Mutations in a minibinder against a bacterial CENP-V/GFA domain-containing protein

The starting design is a 66-residue, three-helix minibinder whose first helix lies across the strands of a bacterial CENP-V/GFA domain-containing protein. Its second and third helices reach the surrounding loops. All structures, and all gains, losses and neutral effects, are computed rather than measured.

Target sequence: MVRGSCLCGAVRFEIDQVRALTHCHCANCRKLTGAAFATYAHVDADKFRFVAGEDMTVAYESAPGSFRHRCKTCGCLTPGKASYLPTVSIPAGLLDDDPDVRPRLHVFTSSRAPWWTIQDDLPQHEKWVPGYEPKS

Starting binder sequence: DEDEIVIMISVFFQADFEEQKELAEAYLDWLEENVNSDEYSKEMKKDMKMFMKYLKKFIKKYLKNR

This is the structural model for those sequences.
Amino acid sequence: MVRGSCLCGAVRFEIDQVRALTHCHCANCRKLTGAAFATYAHVDADKFRFVAGEDMTVAYESAPGSFRHRCKTCGCLTPGKASYLPTVSIPAGLLDDDPDVRPRLHVFTSSRAPWWTIQDDLPQHEKWVPGYEPKS
Amino acid sequence: DEDEIVIMISVFFQADFEEQKELAEAYLDWLEENVNSDEYSKEMKKDMKMFMKYLKKFIKKYLKNR
């Protein structure tokens, strides 16, 4: 079990198992976090549950049908649950326990920040489509 | 592997709308070729089919006028 929380602790959740961590370099993720990239934990929706504060989040529709959530108290980017999605993506910085998996790849590197250079050997995908060979 | 399916779904919904428009048809094509593979559990195939249905609606709504 992996626990997670926002900065102020109002939003708290539990995860039975994290499938993967990835680094996303798309413009949305860079603007949402203010960082060179955002790291997400990817989880089956039935392995994720809020234990507090689901009602303490606000949603922003970043594209039609795509929502990003924040804690309305501290502003932390948080997971959100939608009945039409079989998966949940959690900003990895919110995890309070080690998920026992490590970052697997970089996606959307075509949109990467020009002021930061990837320092690891993980596969880099300009745009991610399953089955395609990574460029790095 | 099933972790790649979860990543694919997540990546699509994290992308901006222009990226979604570039990815939607490629993701659907891949899923149509792979959804019946024995390497996926029944539960994962259900998730793949749910996402395929979403992608078909997305393509019809946003890409038919290109």

The binder's acidic N-terminus faces target Arg19 and Arg104, and its second helix meets target Phe108 and the loop from Lys127 to Pro130. Mutations are always in the binder, and the residues they contact are the target's. Each variant is compared with the parent sequence, the best design up to that point.

(1) Asp1 to Ser and Leu23 to Ala. The N-terminal Asp1 forms a salt bridge with target Arg104, while Leu23, in helix 2, rests on Phe108. In a word, the predicted effect is neutral. Ser1 has no stable partner, and Ala23 sits against target Trp128 and Pro134. The new packing may offset the lost contacts.

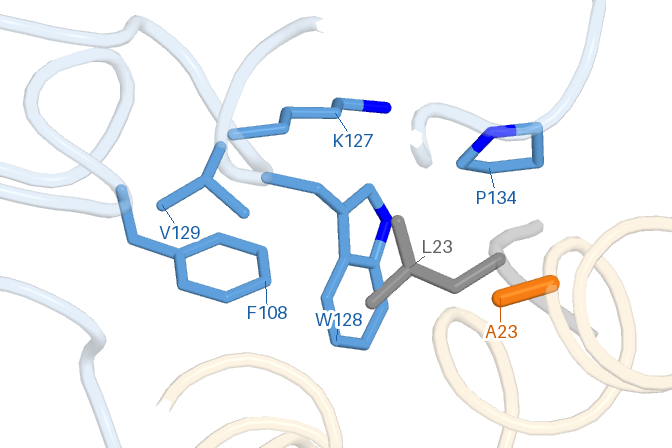
Leu23 to Ala near target Phe108, Trp128 and Pro134, with the old side chain gray, the new one orange and target residues blue. Here and below, any dashes link polar atoms that lie close in one sampled model; the discussion ignores those that don't recur across predictions.

(2) Val11 to Ile and Gln20 to Thr. Val11, in helix 1, packs against target Val107 and Phe108; Gln20, in helix 2, hydrogen-bonds to Ser66. This variant is predicted to match the parent sequence in binding. Ile11 extends to target Trp128, whereas Thr20 seems too short to reach Ser66. These changes may cancel, or each may matter little.

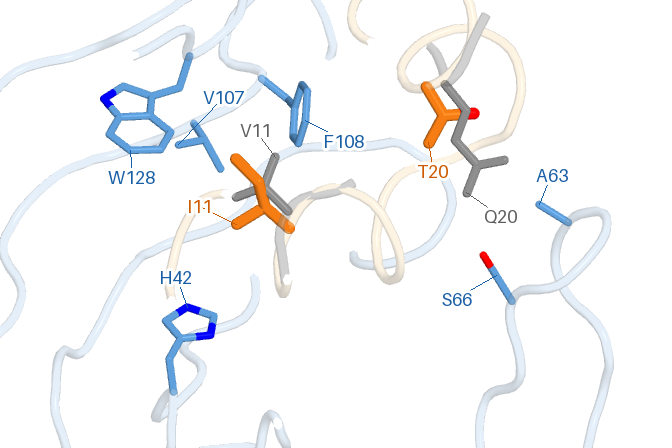
Val11 to Ile and Gln20 to Thr, with target Ser66, Val107, Phe108 and Trp128.

(3) Phe13 to Tyr and Glu19 to Asp. Phe13, in helix 1, lies on target Tyr84 and Leu85; Glu19, in helix 2, touches Phe108 and pairs with Lys127. With the parent as baseline, predicted affinity stays level. Tyr13 adds hydrogen bonds to target Ser66 and the Phe67 backbone, and Asp19 keeps the glutamate's partners. The new bonds may merely replace bonds to water.

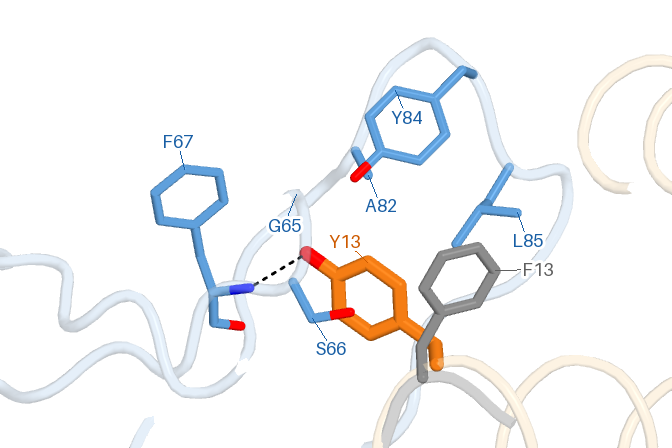
Phe13 to Tyr, with target Ser66, Phe67, Tyr84 and Leu85.

(4) Glu2 to Thr and Gln14 to Leu. In helix 1, Glu2 is salt-bridged to target Arg19 and Gln14 leans on Tyr40. Relative to the parent, the modelled association is essentially unaltered. Thr2 only grazes target Arg19, while Leu14 contacts Tyr40 and Ser89. Binder Asp3 still pairs with Arg19, perhaps cushioning the loss.

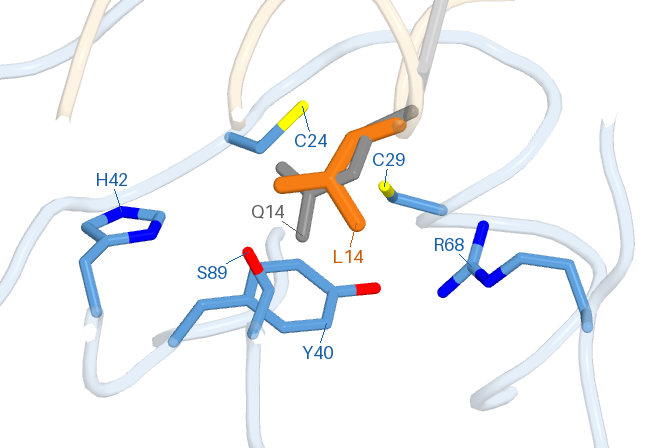
Gln14 to Leu, with target Tyr40 and Ser89.

(5) Ile7 to Met and Phe13 to Ser. Ile7, in helix 1, nestles among target Ala20, Thr22, His42 and Trp128; Phe13 covers Tyr84 and Leu85. The predicted result is a tie. Met7 retains the isoleucine's partners and reaches target Arg104 and Leu105, while Ser13 makes only marginal contact. Flexible methionine apparently fits, and the ring at position 13 may be dispensable.

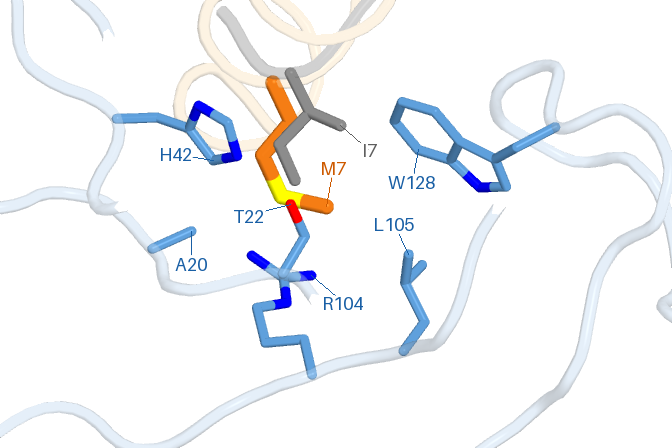
Ile7 to Met, with target Ala20, Thr22, His42, Arg104, Leu105 and Trp128.

(6) Ile7 to Leu and Ile9 to Ser. Ile7 occupies the site by target Ala20 and Thr22, and Ile9, also in helix 1, packs against Pro86 and Thr87. The binder carrying these mutations is predicted to underperform the parent. Leu7 keeps target His42 and Trp128 but leaves Ala20 and Thr22. Ser9 touches Pro86 and hydrogen-bonds to Thr87. Poorer hydrophobic fit at either position could be responsible.

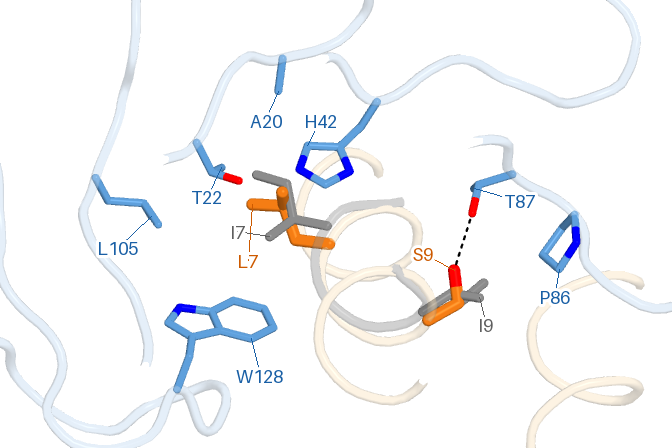
Ile7 to Leu and Ile9 to Ser, with target Ala20, Thr22, Pro86 and Thr87.

(7) Glu4 to Phe, Ile7 to Lys and Asp47 to Trp. Glu4, in helix 1, pairs with target Arg104 and touches Trp128, which Ile7 also contacts. Asp47, in helix 3, rests on target Pro86 near the like-charged Asp44. Predicted affinity falls far below the parent's. No reliable bound arrangement emerges, so new contacts cannot be assigned. Burying a lysine near target Arg104 is a plausible cause, though the added aromatics may contribute.

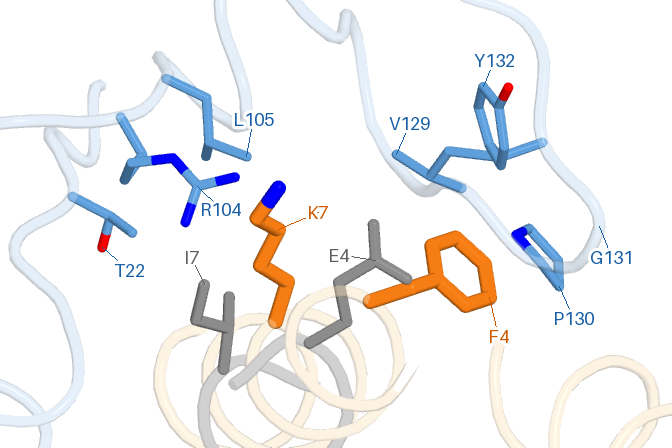
Ile7 to Lys and Glu4 to Phe, with target Thr22, Arg104, Leu105 and Pro130.

(8) Asp1 to Trp, Ile7 to Leu and Ser10 to His. Asp1 pairs with target Arg104, Ile7 packs by Ala20 and Thr22, and Ser10, in helix 1, hydrogen-bonds to His42 and Ser89. Relative to the parent, the modelled association weakens. Trp1 finds no lasting partner, Leu7 again leaves target Ala20 and Thr22, and His10 presses on Tyr40 and His42 without the serine's bonds. Histidine may be too bulky this close to the strands.

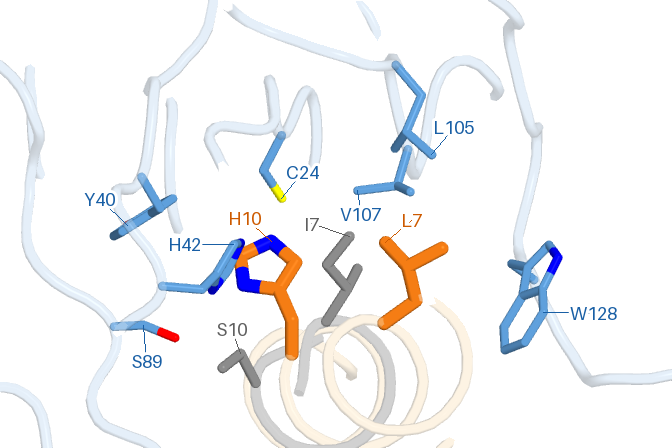
Ile7 to Leu and Ser10 to His, with target Tyr40, His42, Leu105 and Trp128.

(9) Ile9 to Phe and Phe17 to His. Ile9 contacts target Pro86 and Thr87; Phe17, in helix 2, lies on Ala63 and Pro64. The prediction, in a word, is worse. Phe9 keeps the same neighbours, while His17 retains only target Pro64. A more polar ring may cover this nonpolar loop less well, although Phe9 could share responsibility.

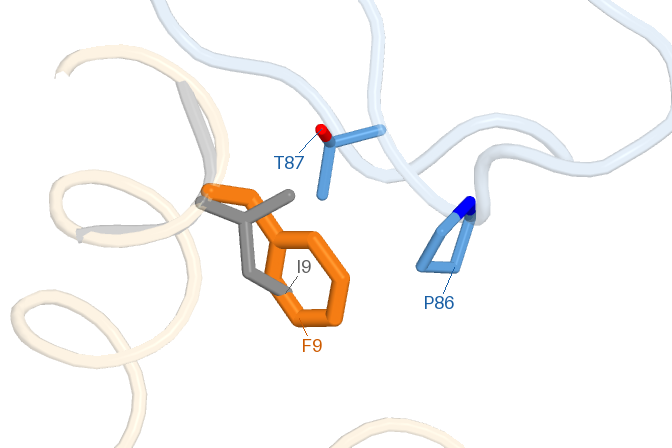
Ile9 to Phe, with target Pro86 and Thr87.

(10) Glu4 to Trp and Ser10 to Val. Glu4 engages target Arg104 and Trp128, and Ser10 hydrogen-bonds to His42 and Ser89. This variant is expected to bind less well than the parent. Trp4 moves to target Pro130, and Val10 touches His42 without hydrogen bonding. Binder Ile7 and Ile9 also lose contacts, suggesting that added bulk shifts helix 1.

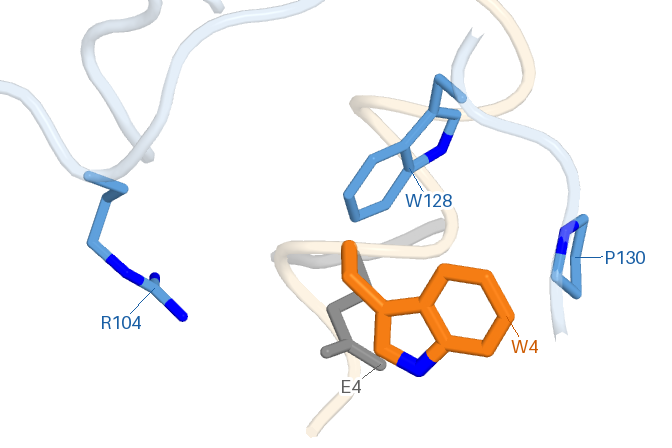
Glu4 to Trp, with target Arg104, Trp128 and Pro130.

(11) Asp1 to Glu, Glu4 to Asp and Tyr27 to Phe. Asp1 and Glu4 pair with target Arg104. Tyr27, in helix 2, lies along target Trp128 to Pro130 and hydrogen-bonds to the Trp128 backbone. Predicted affinity remains at baseline. Asp4 keeps its salt bridge, Glu1 does not, and Phe27 only brushes target Trp128. The tyrosine's contacts therefore appear nonessential.

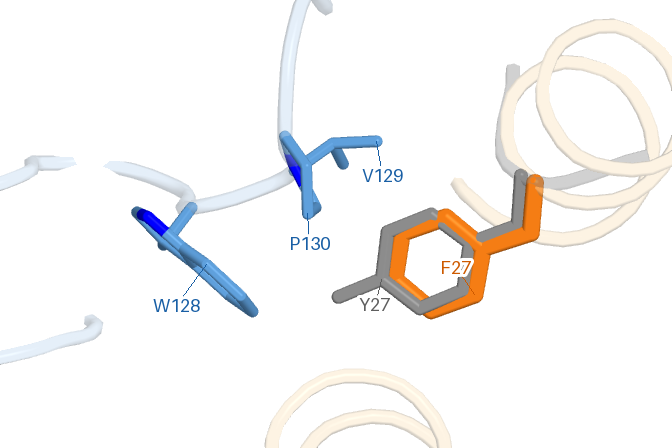
Tyr27 to Phe, with target Trp128, Val129 and Pro130.

(12) Glu4 to Lys, Leu23 to Met and Tyr62 to Thr. Glu4 pairs with target Arg104, Leu23 touches Phe108, and Tyr62, in helix 3, rests on Pro64. The modelled association is comparable to the parent's. Lys4 scarcely contacts the target, Thr62 disengages, and Met23 spans target Phe108 and Trp128. Tolerance of the charge reversal suggests that the Glu4 salt bridge contributes little.

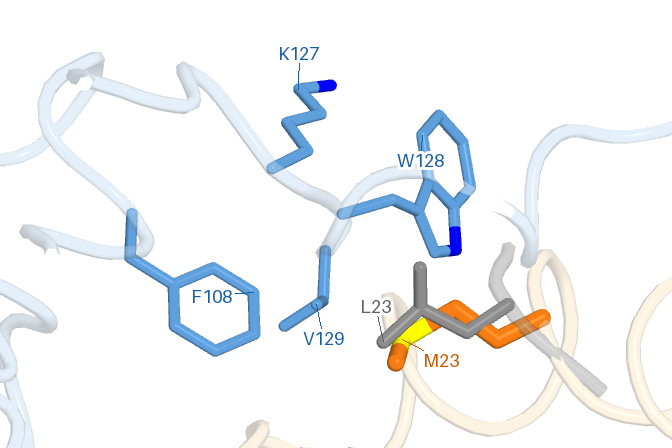
Leu23 to Met, with target Phe108 and Trp128.

(13) Glu19 to Asp and Ala26 to Met. Glu19 contacts target Phe108 and Lys127, while Ala26, in helix 2, hardly reaches Val129. The predicted verdict is better. Asp19 keeps the salt bridge and now also packs against target Lys127, and Met26 settles on Val129. Asp19 brought no gain in variant 3, so the added methionine packing may be the difference, though it is not tested alone. Both mutations enter the parent sequence.

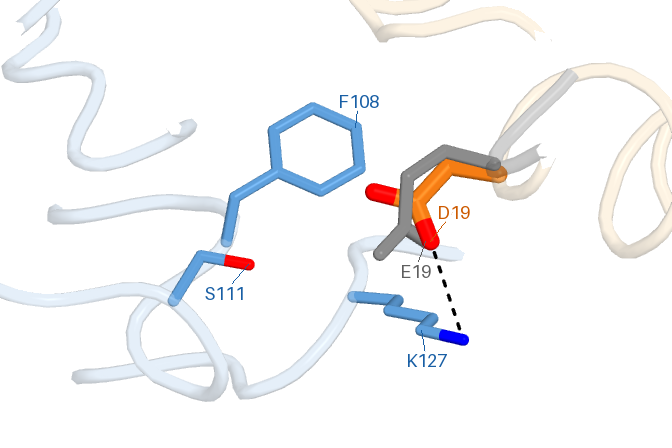
Glu19 to Asp, with target Phe108, Ser111 and Lys127.

(14) Asp16 to Arg and Phe17 to Leu. Asp16, in the loop after helix 1, skims target Asn28, and Phe17 lies on Pro64. The variant is predicted to underperform the new parent. Arg16 remains peripheral and Leu17 still touches target Pro64, but binder Gln20 trades its bond to Ser66 for the Pro64 backbone. As in variant 9, losing the phenyl ring may loosen the fit against this loop.

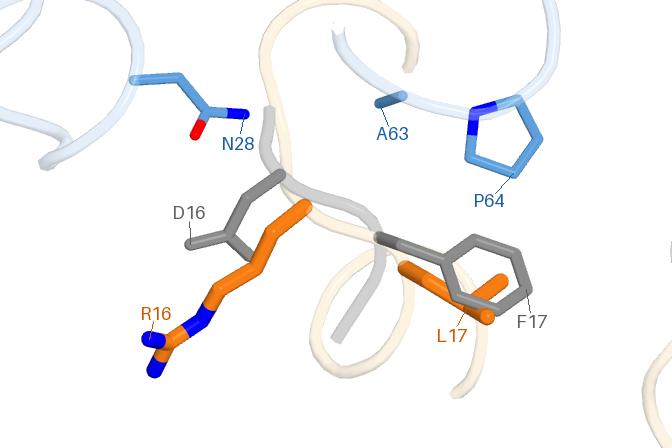
Phe17 to Leu and Asp16 to Arg, with target Asn28, Ala63 and Pro64.

(15) Ile9 to Phe and Trp30 to Ile. Ile9 packs against target Pro86 and Thr87; Trp30, in helix 2, lies on Pro130 and hydrogen-bonds to its backbone. Against the parent, predicted affinity drops. Phe9 again keeps its neighbours, whereas Ile30 lacks the indole NH and makes little contact. That loss is a likely cost, but Phe9 is common to this variant and variant 9.

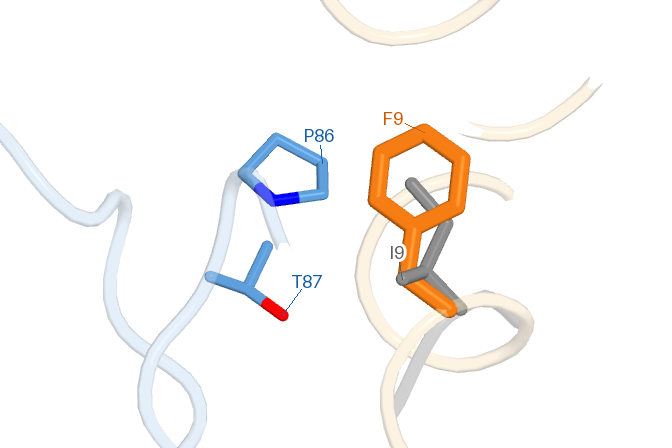
Ile9 to Phe, beside target Pro86 and Thr87.

(16) Asp1 to Tyr and Ile7 to Phe. Asp1 pairs with target Arg104, and Ile7 contacts Ala20, Thr22 and Trp128. Relative to the parent, the computed association is weaker. Tyr1 has no stable partner. Phe7 reaches the same target residues as Met7 did, but binder Ile9 loses target Thr87 and binder Ser10 its bond to His42. The rigid ring may displace the helix where methionine can bend.

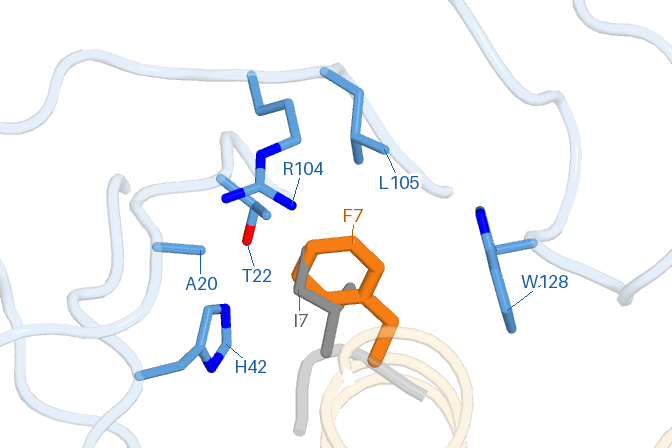
Ile7 to Phe, with target Ala20, Thr22, His42, Arg104, Leu105 and Trp128.

(17) Ser10 to Gly, Leu23 to Ala and Tyr27 to His. Ser10 hydrogen-bonds to target His42, Thr87 and Ser89, Leu23 touches Phe108, and Tyr27 packs on Trp128 and Val129, bonding to the Trp128 backbone. Taken together, the change is predicted to be for the better. Gly10 gives up the serine's bonds, while Ala23, His27, Phe12 and Ala15 of the binder all contact target Trp128. Smaller side chains may let the helices close around this tryptophan, although Ala23 gave no gain in variant 1. All three mutations are carried forward.

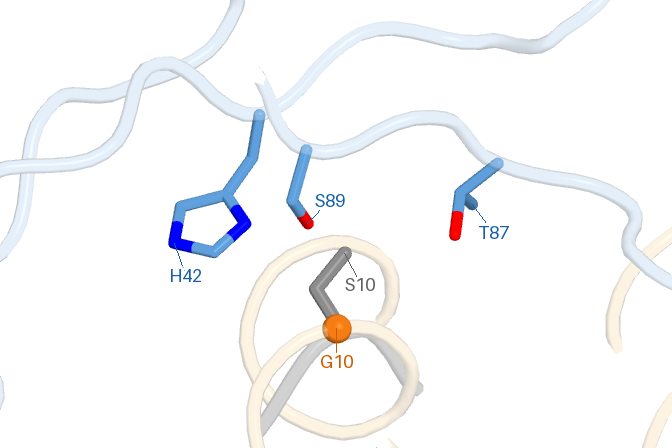
Ser10 to Gly, with target His42, Thr87 and Ser89.

(18) Glu2 to Arg, Val6 to Ile and Phe12 to Leu. In helix 1, Glu2 pairs with target Arg19, Val6 packs against Arg19, His42 and Thr87, and Phe12 meets Trp128. This binder is predicted to fall far short of the parent. Arg2 places a positive charge beside target Arg19, Ile6 loses His42, and Leu12 leaves Trp128. Since Thr2 was tolerated, repulsion and lost packing are likelier causes than the missing salt bridge.

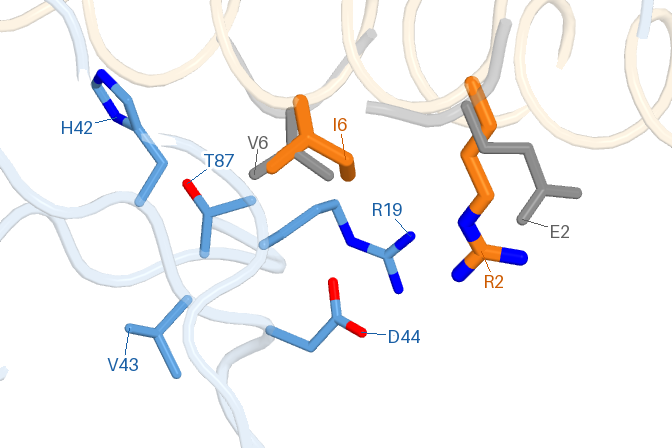
Val6 to Ile and Glu2 to Arg, with target Arg19, His42 and Thr87.

(19) Met26 to Ala and Glu43 to Lys. Met26 now only grazes target Trp128 and Tyr132, and Glu43, in helix 3, has no stable partner. With the parent as baseline, predicted affinity rises. Ala26 makes little contact, while Lys43 forms salt bridges with target Asp44 and Asp46, despite lying near Arg19. Complementing this acidic patch probably explains the gain, though Ala26 may contribute. Both mutations are retained.

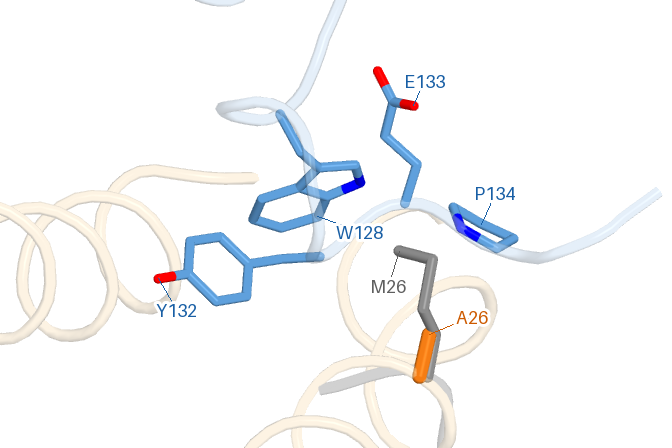
Met26 to Ala, with target Trp128, Tyr132, Glu133 and Pro134.

The best design overall is variant 19, which has a confidently modelled interface and is predicted to bind far better than the starting design. It carries Ser10 to Gly, Glu19 to Asp, Leu23 to Ala, Tyr27 to His and Glu43 to Lys, with position 26 back at alanine.

Final binder sequence: DEDEIVIMIGVFFQADFEDQKEAAEAHLDWLEENVNSDEYSKKMKKDMKMFMKYLKKFIKKYLKNR

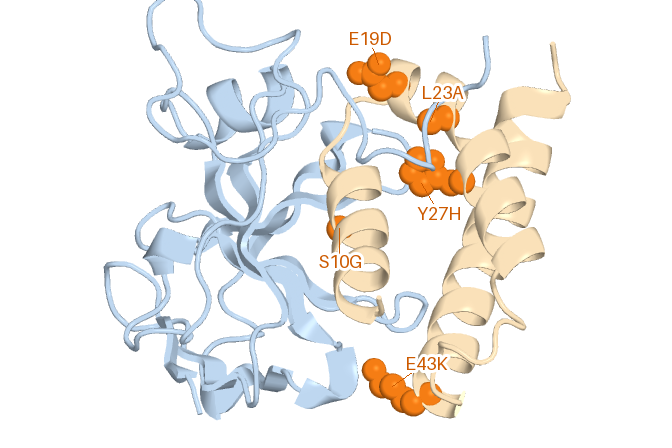
The final complex, with the target pale blue, the binder pale orange and side chains that differ from the start as orange spheres.

The predictions favor a closely fitted first helix against the target's strands: Val at binder position 6, Ile or Met at 7, Ile at 9, Val or Ile at 11, and Gly or Ser at 10. Around target Trp128, they favor the binder combination of Phe12, Ala15, Ala23 and His27. They also favor keeping binder Phe17 against target Pro64 and binder Trp30 against the loop spanning Pro130 to Tyr132. Charges are best matched locally, with acids at binder positions 2 and 3 for target Arg19 and Arg104, acids at 19 and 22 for target Lys127, and Lys at 43 for target Asp44 and Asp46.

Binder positions 13, 14, 20 and 62 appear more permissive. The predictions disfavor designs with Leu, Phe or Lys at position 7, Ser or Phe at 9, His or Val at 10, aromatics at 1 or 4, or Arg at 2. Because these mutations occur only in combinations, each individual preference remains an inference.